# Nanobody substitutions against a Caudoviricetes peptidyl-tRNA hydrolase

The target is a peptidyl-tRNA hydrolase from Caudoviricetes.

Target sequence: MEKPVLKYKCYILLREDLEMPQGKFAVQVGHGIDQAWSKYLEYKNSSNTNDIIAVSNFEDWVSEGRRKIVLRLKDEDHMNKIKEKIQSNSTEPYFVHDIFDYGFNFFDGLTQTGLIIYPTQCEISAVKRLRCW

Starting nanobody, numbered sequentially along the chain: EVQLLESGGGLVQPGGSLRLSCAASGRTDSSGDMAWFRQAPGKERELVSEIFSDGLTIYADSVKGRFTISRDNSKNTLYLQMNSLKPEDTAVYYCNADIDLDGKFDFYWGQGTLVTVSS

Modelled complex:
């Protein structure tokens, strides 16, 4: 029995310089996914062509098994540069969103811990040099 | 067509230095970010260093403080200055670049240059 070829993935990019404990790291993945679902609901209320495509991509991603790939960002400057590269790609509409933690326990206030790329089947050149966690 | 050509590899004693070069040639609209990767025998290819188009640099922890990435835009050339070399730096070193050609960025790889660090 061959494994299915999965087309859709959700990239979650997290800062390694923050040295998050295992539980805090896991919570950031949760924050990213909460953001993706919130954006899905927002896009469902839109007639914009790119939002309609995003809704379809998200629903296909869900039905396919919600594959997630978690990659390393070196630090804040690297995160900002990678976000800039994702946003400047004109070949496909990519939706990238910030992942924030309010900093109640580990961090000293509101901290951007990473980025999430909304589910897509596109190859994303900006993340190809990033190492897996 | 774009070509990446690495040079400067060789045999060096521990503690020694080498400078790798990667010349980009052919038709290019612009060069984006550039990087050095390496692959030791039996291991996966790993990022050594990256230099972004705005000059920001990233280093693997294992080489930070010993290696320096730089580029010379007038020569379309990427460099890696490797100091205080260790046996664990032995690998084939690959040049990697984002090249904008006809409005599309894509990844290009060189063929690699062997660096051997041994006494």
């Amino acid at each position: 029995m061959e494994k299915p070829v999965l087309k859709y993935k959700c990239y979650i990019l997290l800062r390694e310089d923050l040295e998050m404990p295992q539980g805090k790291f896991a919570v950031q993945v949760g924050h990213g996914i909460d953001q993706a679902w919130s954006k899905y609901l927002e896009y469902k209320n839109s007639s914009n062509t790119n939002d309609i495509i995003a809704v379809s991509n998200f629903e296909d991603w869900v039905s396919e098994g919600r594959r997630k790939i978690v990659l390393r960002l070196k630090d804040e400057d690297h995160m900002n540069k990678i976000k800039e590269k994702i946003q400047s790609n004109s070949t496909e509409p990519y939706f990238v969103h910030d992942i924030f933690d309010y900093g109640f326990n580990f961090f000293d206030g509101l901290t951007q811990t990473g980025l999430i790329i909304y589910p897509t089947q596109c190859e994303i050149s900006a993340v190809k040099r990033l190492r897996c966690w | 067509e774009v070509q990446l050509l690495e040079s400067g590899g060789g045999l060096v004693q521990p503690g020694g230095s080498l400078r790798l070069s990667c010349a980009a040639s052919g038709r290019t609209d612009s060069s984006g970010d550039m990087a050095w990767f390496r692959q030791a025998p039996g291991k996966e290819r790993e990022l050594v260093s990256e230099i972004f188009s705005d000059g920001l640099t990233i280093y693997a922890d294992s080489v930070k403080g010993r290696f320096t990435i730089s580029r010379d835009n007038s020569k379309n050339t990427l460099y890696l200055q490797m100091n205080s070399l260790k046996p664990e730096d032995t690998a084939v070193y690959y040049c990697n670049a984002d090249i904008d050609l006809d409005g599309k960025f894509d990844f290009y790889w060189g063929q690699g240059t062997l660096v051997t660090v041994s006494s």

All structures and binding changes here are computed by a model, and none is measured.

## CDR2 and the far end of CDR3

The first variant combines F52->Y and D54->E in CDR2. The binder's F52 rests against the target's H78, K81 and K85, while D54 forms a salt bridge with the target's K81. Under these substitutions, the interface is predicted to become much weaker. The model cannot place the variant reliably. An added hydroxyl may be hard to bury, or the longer acid may misalign the salt bridge, but the pair cannot separate these possibilities. The starting design remains the current lead.

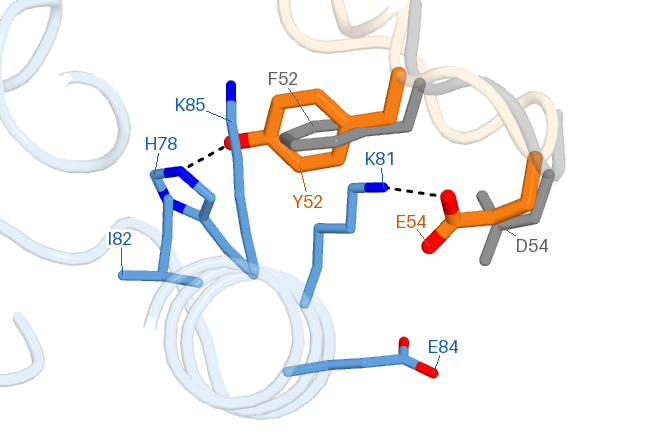
F52->Y and D54->E near the target's H78, K81 and K85, with old side chains gray, new ones orange and target residues blue. In every panel, a dashed line is a polar contact in that particular model; a bond that most other predictions lack is treated as absent in the text.

F105->I changes a CDR3 residue that has no consistent contact with the target. This variant looks like a better binder than the current lead in the prediction. I105 only grazes the target's S125, too little to explain the gain, though a smaller, branched side chain may help the loop settle. F105->I is carried forward.

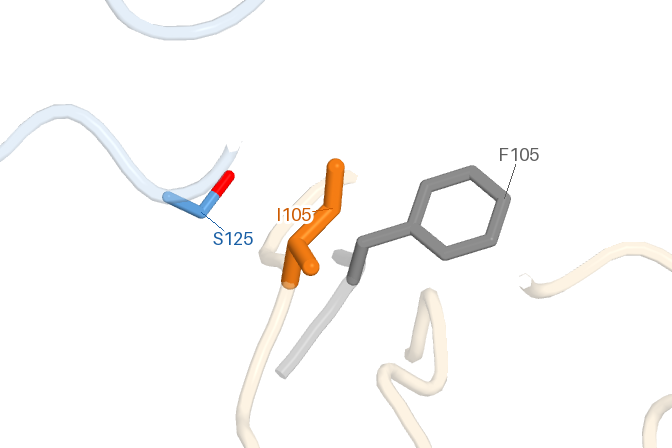
F105->I beside the target's S125.

F52->W enlarges the ring that, in the current lead, lies against the target's H78, K81, I82 and K85. With this substitution, the nanobody is expected to bind much less strongly. W52 keeps the target's K81, I82 and K85 but leaves H78, and the binder moves. Its D54 loses the salt bridge to the target's K81, its L56 leaves the target's D77, and its K64 approaches the like-charged target K74. The larger ring seems hard to accommodate in these surroundings, and the lead is unchanged.

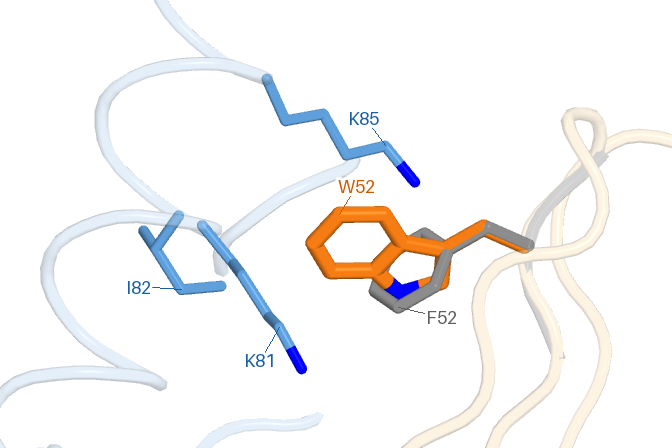
F52->W with the target's K81, I82 and K85, the old binder overlaid on the new pose.

The I58->N variant replaces a CDR2 side chain that sits against the target's K74 and H78. It is predicted to be by far the weaker binder, and no dependable binding arrangement emerges. Isoleucine can cover a lysine's hydrocarbon stem and a histidine ring, which a polar amide probably does poorly. I58 stays.

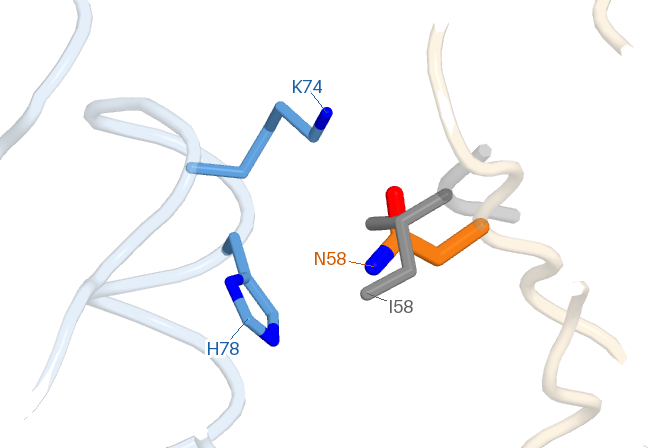
I58->N near the target's K74 and H78.

L56->V shortens a CDR2 residue touching the target's D77 and K81. The modelled interface becomes much weaker. V56 makes no lasting contact, and its neighbors suffer too: the binder's F52 loses the target's H78, and I58 loses the target's K74. Beside phenylalanine at 52, leucine's reach appears to support the whole patch. The lead keeps L56.

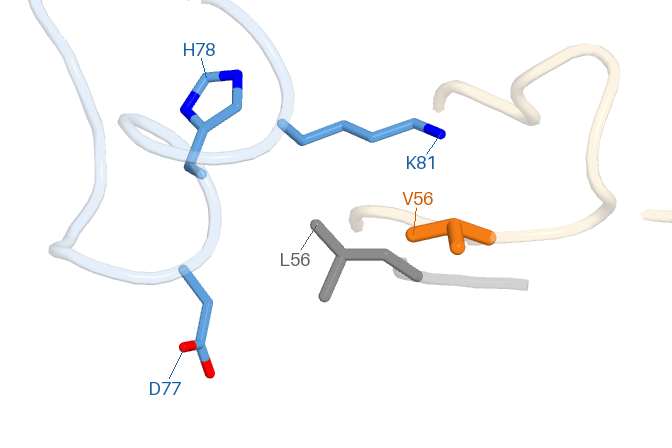
L56->V with the target's D77, H78 and K81.

D106->I swaps an acid for a hydrophobic residue at a CDR3 position with no regular target contact. The computed result looks like a better binder than the current lead. I106 also stays clear of the target, so contacts do not explain the improvement, and an effect on loop shape is only a possibility. D106->I joins F105->I in the lead.

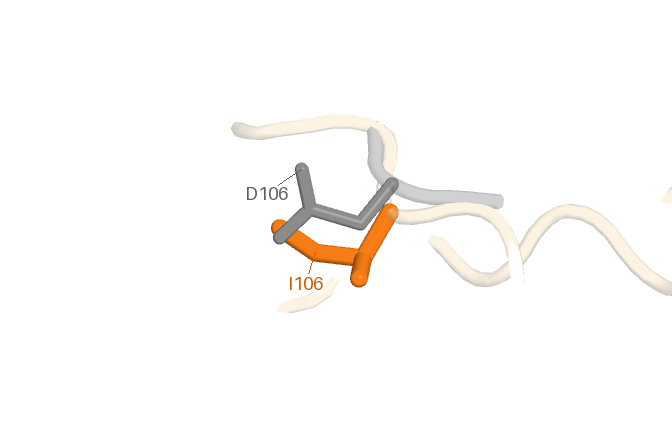
D106->I, with no target residue close enough to draw.

F52->W is now tried on this updated lead, where F52 still meets the target's H78, K81, I82 and K85. The substituted nanobody is predicted to bind far less strongly. W52 again gives up the target's H78 as the binder repositions. The binder's D33 gains a salt bridge to the target's K128, and T57 a backbone hydrogen bond to the target's K81. However, D54, L56 and I58 lose their respective contacts with the target's K81, D77 and K74, and the binder's K64 again nears that K74. The new polar contacts apparently fail to offset the disturbance, and the variant is dropped.

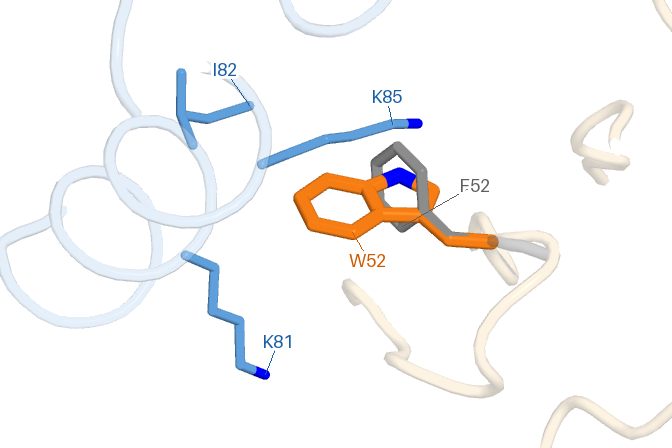
F52->W on the lead carrying I106, with the target's K81, I82 and K85 and the old binder overlaid on the new pose.

## The start and middle of CDR3

The next variant carries N96->Y and D98->P. The binder's N96 hydrogen-bonds to the target's R129, and D98 forms salt bridges with the target's K85 and R129. In the prediction it is much the weaker binder, and its position on the target is uncertain. Tyrosine adds bulk, while proline removes a negative charge and constrains the backbone. Either could disrupt the polar setting around the arginine, and neither is kept.

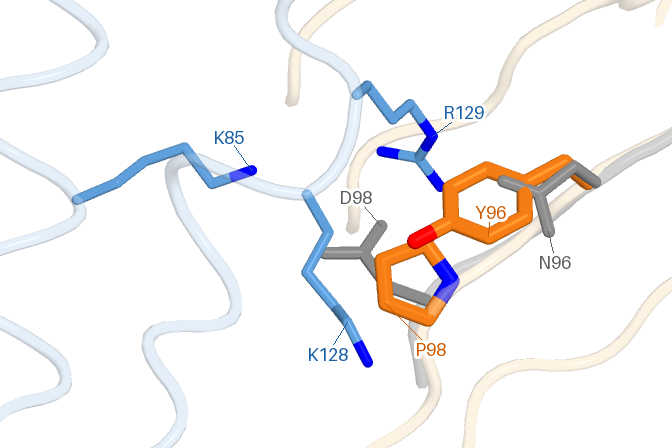
N96->Y and D98->P with the target's K85, K128 and R129, the variant overlaid on the earlier design's pose.

D100->K and L101->S alter adjacent CDR3 residues, neither in sustained contact with the target. Under this pair, the predicted interface becomes neither appreciably stronger nor weaker. K100 hydrogen-bonds to the target's N89, while S101 remains unengaged. The new bond may be too exposed to water to add much, or the substitutions may offset each other. The current lead stands.

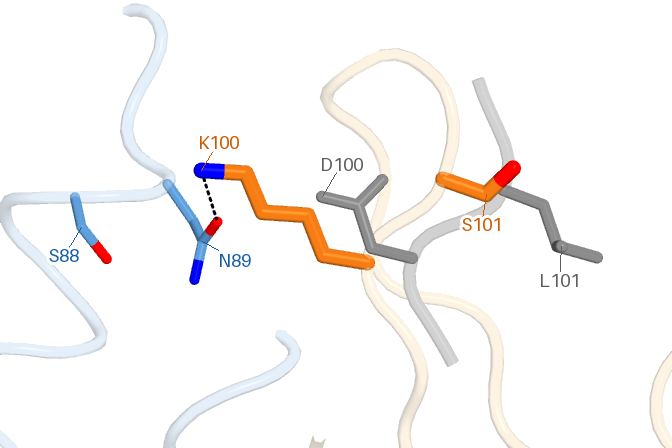
D100->K and L101->S near the target's S88 and N89.

## CDR2 and the helix around target K81

F52->W and L56->V are now made together. In the lead, F52 contacts the target's H78, K81, I82 and K85, and L56 contacts the target's D77 and K81. The variant looks, by computation, like a better binder than the current lead.

W52 lies against the target's K81, I82 and K85, and V56 also meets that K81. In an adjusted orientation, the binder's D33 gains packing and a salt bridge with the target's K128, and T57 forms a backbone hydrogen bond with the target's K81. The binder's D54 loses its salt bridge, while I58 and Y59 lose their hold on the target's K74.

Each substitution alone was strongly unfavorable. Since W52 alone produced similar polar contacts on this same lead, those bonds are unlikely to be the whole explanation. A plausible reading is that valine makes room for tryptophan, whose bulk in turn compensates for the shorter valine. Both are carried forward.

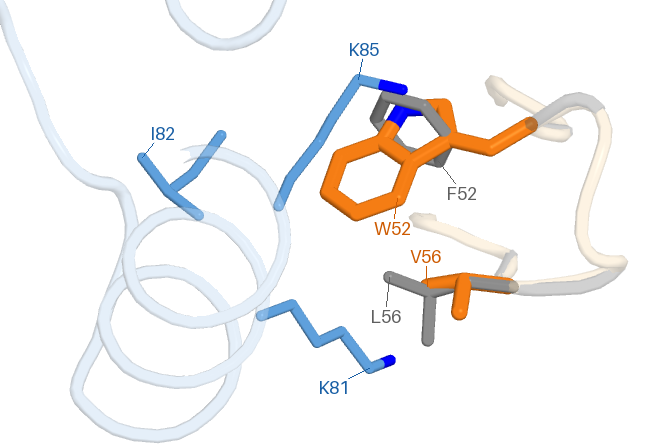
F52->W and L56->V with the target's K81, I82 and K85, the old binder overlaid on the new pose.

## CDR3 and the surface around target K128 and R129

A97->L enlarges a CDR3 residue that just brushes the target's R129. With this substitution, the nanobody is expected to bind much less strongly. L97 gets no better purchase on the arginine, and the binder's E50 and F107 stop packing against it. This comes despite a new backbone hydrogen bond between the binder's D33 and that arginine, and contact between I105 and the target's E123. The extra bulk probably distorts the arginine's surroundings, so A97 stays.

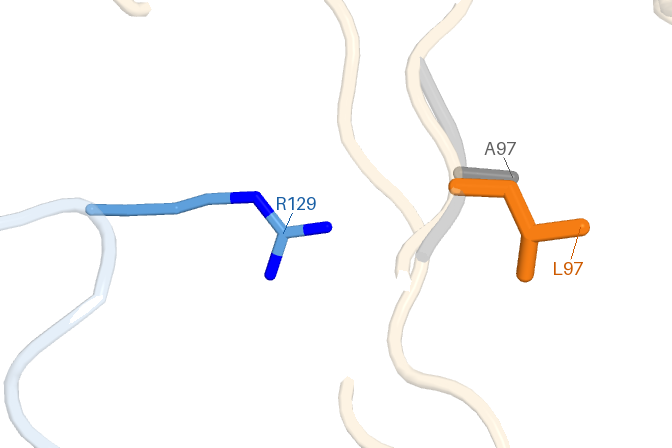
A97->L beside the target's R129.

Another variant pairs Y59->I in CDR2 with F107->L in CDR3. Y59 only skims the target's K74, whereas F107 lies against the target's K128 and R129. Toward the target, it is predicted to be about as strong as the current lead. I59 remains marginal, and L107 makes only light contact with both basic residues. The binder's D33 trades packing against the target's K128 for a backbone hydrogen bond to R129, while I58 and I105 pick up the target's K81 and E123, respectively. Gains and losses seem to balance, and the pair is not adopted.

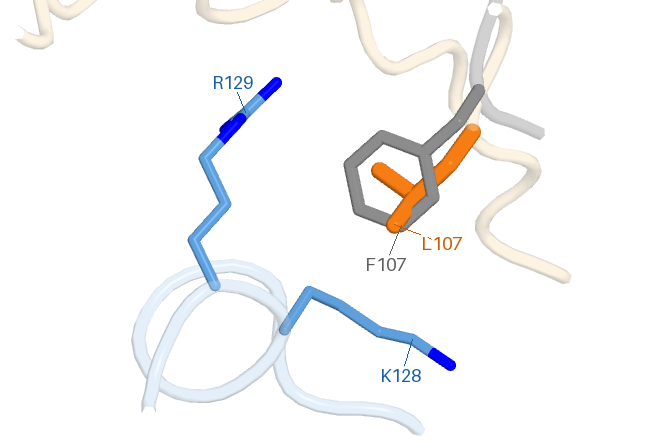
F107->L, from the variant that also carries Y59->I, with the target's K128 and R129.

D100->K is next combined with F107->L, changing an acid that has no stable target contact and the ring against the target's K128 and R129. The modelled interface is about as strong as before. K100 finds no partner, and L107 again makes only slight contact. The binder's D33 and D98 loosen their grip on the target's K128, perhaps offset by D33's backbone hydrogen bond to the target's R129 and I105's contact with the target's E123. The lead is unchanged.

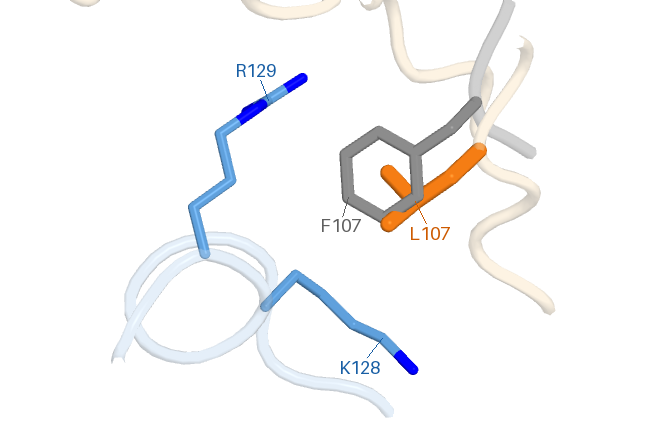
F107->L, from the variant that also carries D100->K, with the target's K128 and R129.

D100->K on its own reverses the charge of that same unengaged CDR3 residue. This variant looks like a far worse binder than the current lead in the model. The nanobody docks differently, with K100 just reaching the target's E84. Added positive charge might be unwelcome near this basic surface, but both paired variants tolerated K100, so any penalty depends on context that the contacts do not explain. D100 is retained.

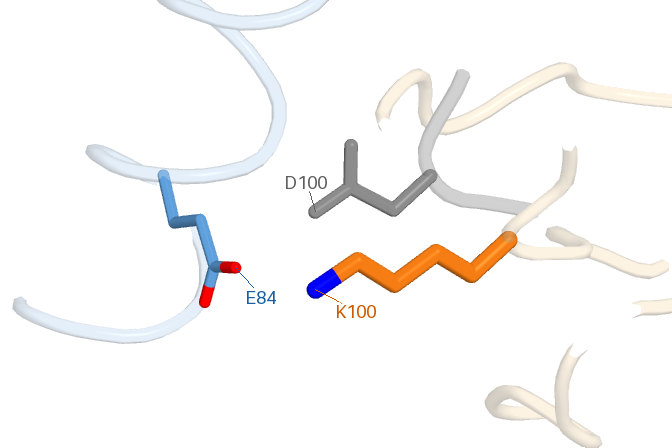
D100->K near the target's E84, the old binder overlaid on the new pose.

K104->V replaces a CDR3 lysine in slight contact with the target's E123. So substituted, the nanobody is predicted to bind much less strongly. V104 does not engage the target. The binder's D33 loses its packing and salt bridge with the target's K128, though it gains a backbone hydrogen bond to R129, and D98 also stops packing against that K128. The lysine may help position CDR3 through attraction to the glutamate, although similar K128 losses were tolerated in the previous F107->L variant. K104 stays.

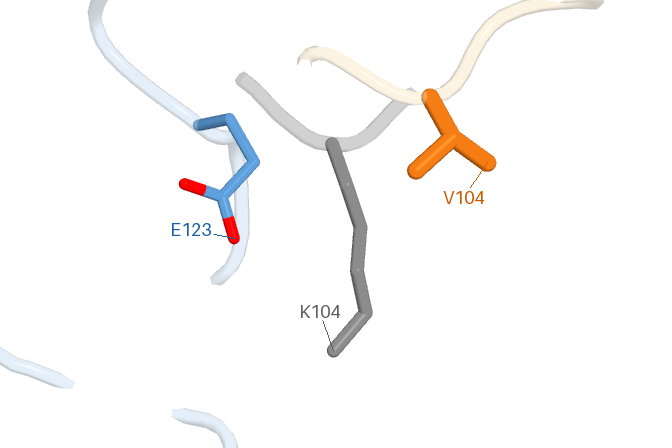
K104->V near the target's E123.

## What this target wants from a binder

The best design carries F52->W, L56->V, F105->I and D106->I, and is predicted to bind far better than the starting nanobody.

Final sequence: EVQLLESGGGLVQPGGSLRLSCAASGRTDSSGDMAWFRQAPGKERELVSEIWSDGVTIYADSVKGRFTISRDNSKNTLYLQMNSLKPEDTAVYYCNADIDLDGKIIFYWGQGTLVTVSS

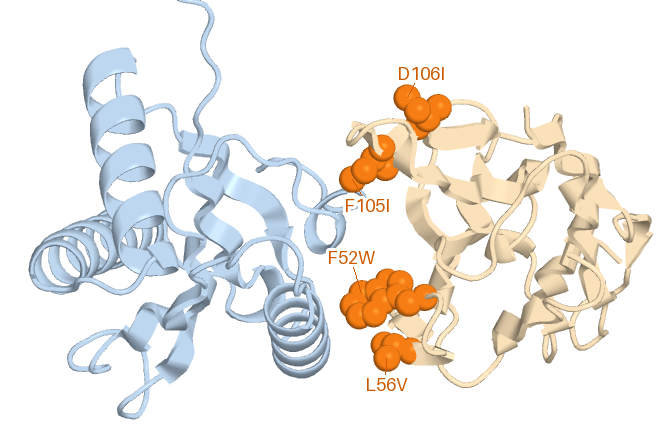
The whole final complex, with the target pale blue, the binder pale orange and side chains that differ from the start as orange spheres.

The predictions favor a binder that meets this basic surface with both acids and hydrophobic side chains. Around the target's R129, the binder's E50 and D98 supply salt bridges, N96 a hydrogen bond, and A35, F37 and F107 packing. The binder's D33 pairs with the target's K85 and K128, D98 also reaches K128, and D61 pairs with the target's K74. Most of these roles are read from the modelled structure and were not tested singly.

Along the target's helix from H78 to K85, the predictions favor an aromatic residue at binder position 52 matched in size to position 56, best as W52 with V56, and a hydrophobic I58. In CDR3 they favor a small A97, K104, and isoleucines at 105 and 106. I105 ends up against the target's S125 and K128, with a backbone hydrogen bond to E123, while I106 seems to act indirectly.

The predictions argue against making only half of the 52 and 56 exchange, a polar asparagine at 58, leucine's bulk at 97, valine at 104, and D100->K alone. They also disfavor F52->Y with D54->E, and N96->Y with D98->P. Because a substitution's effect here can reverse with its neighbors, nearby positions are best judged together.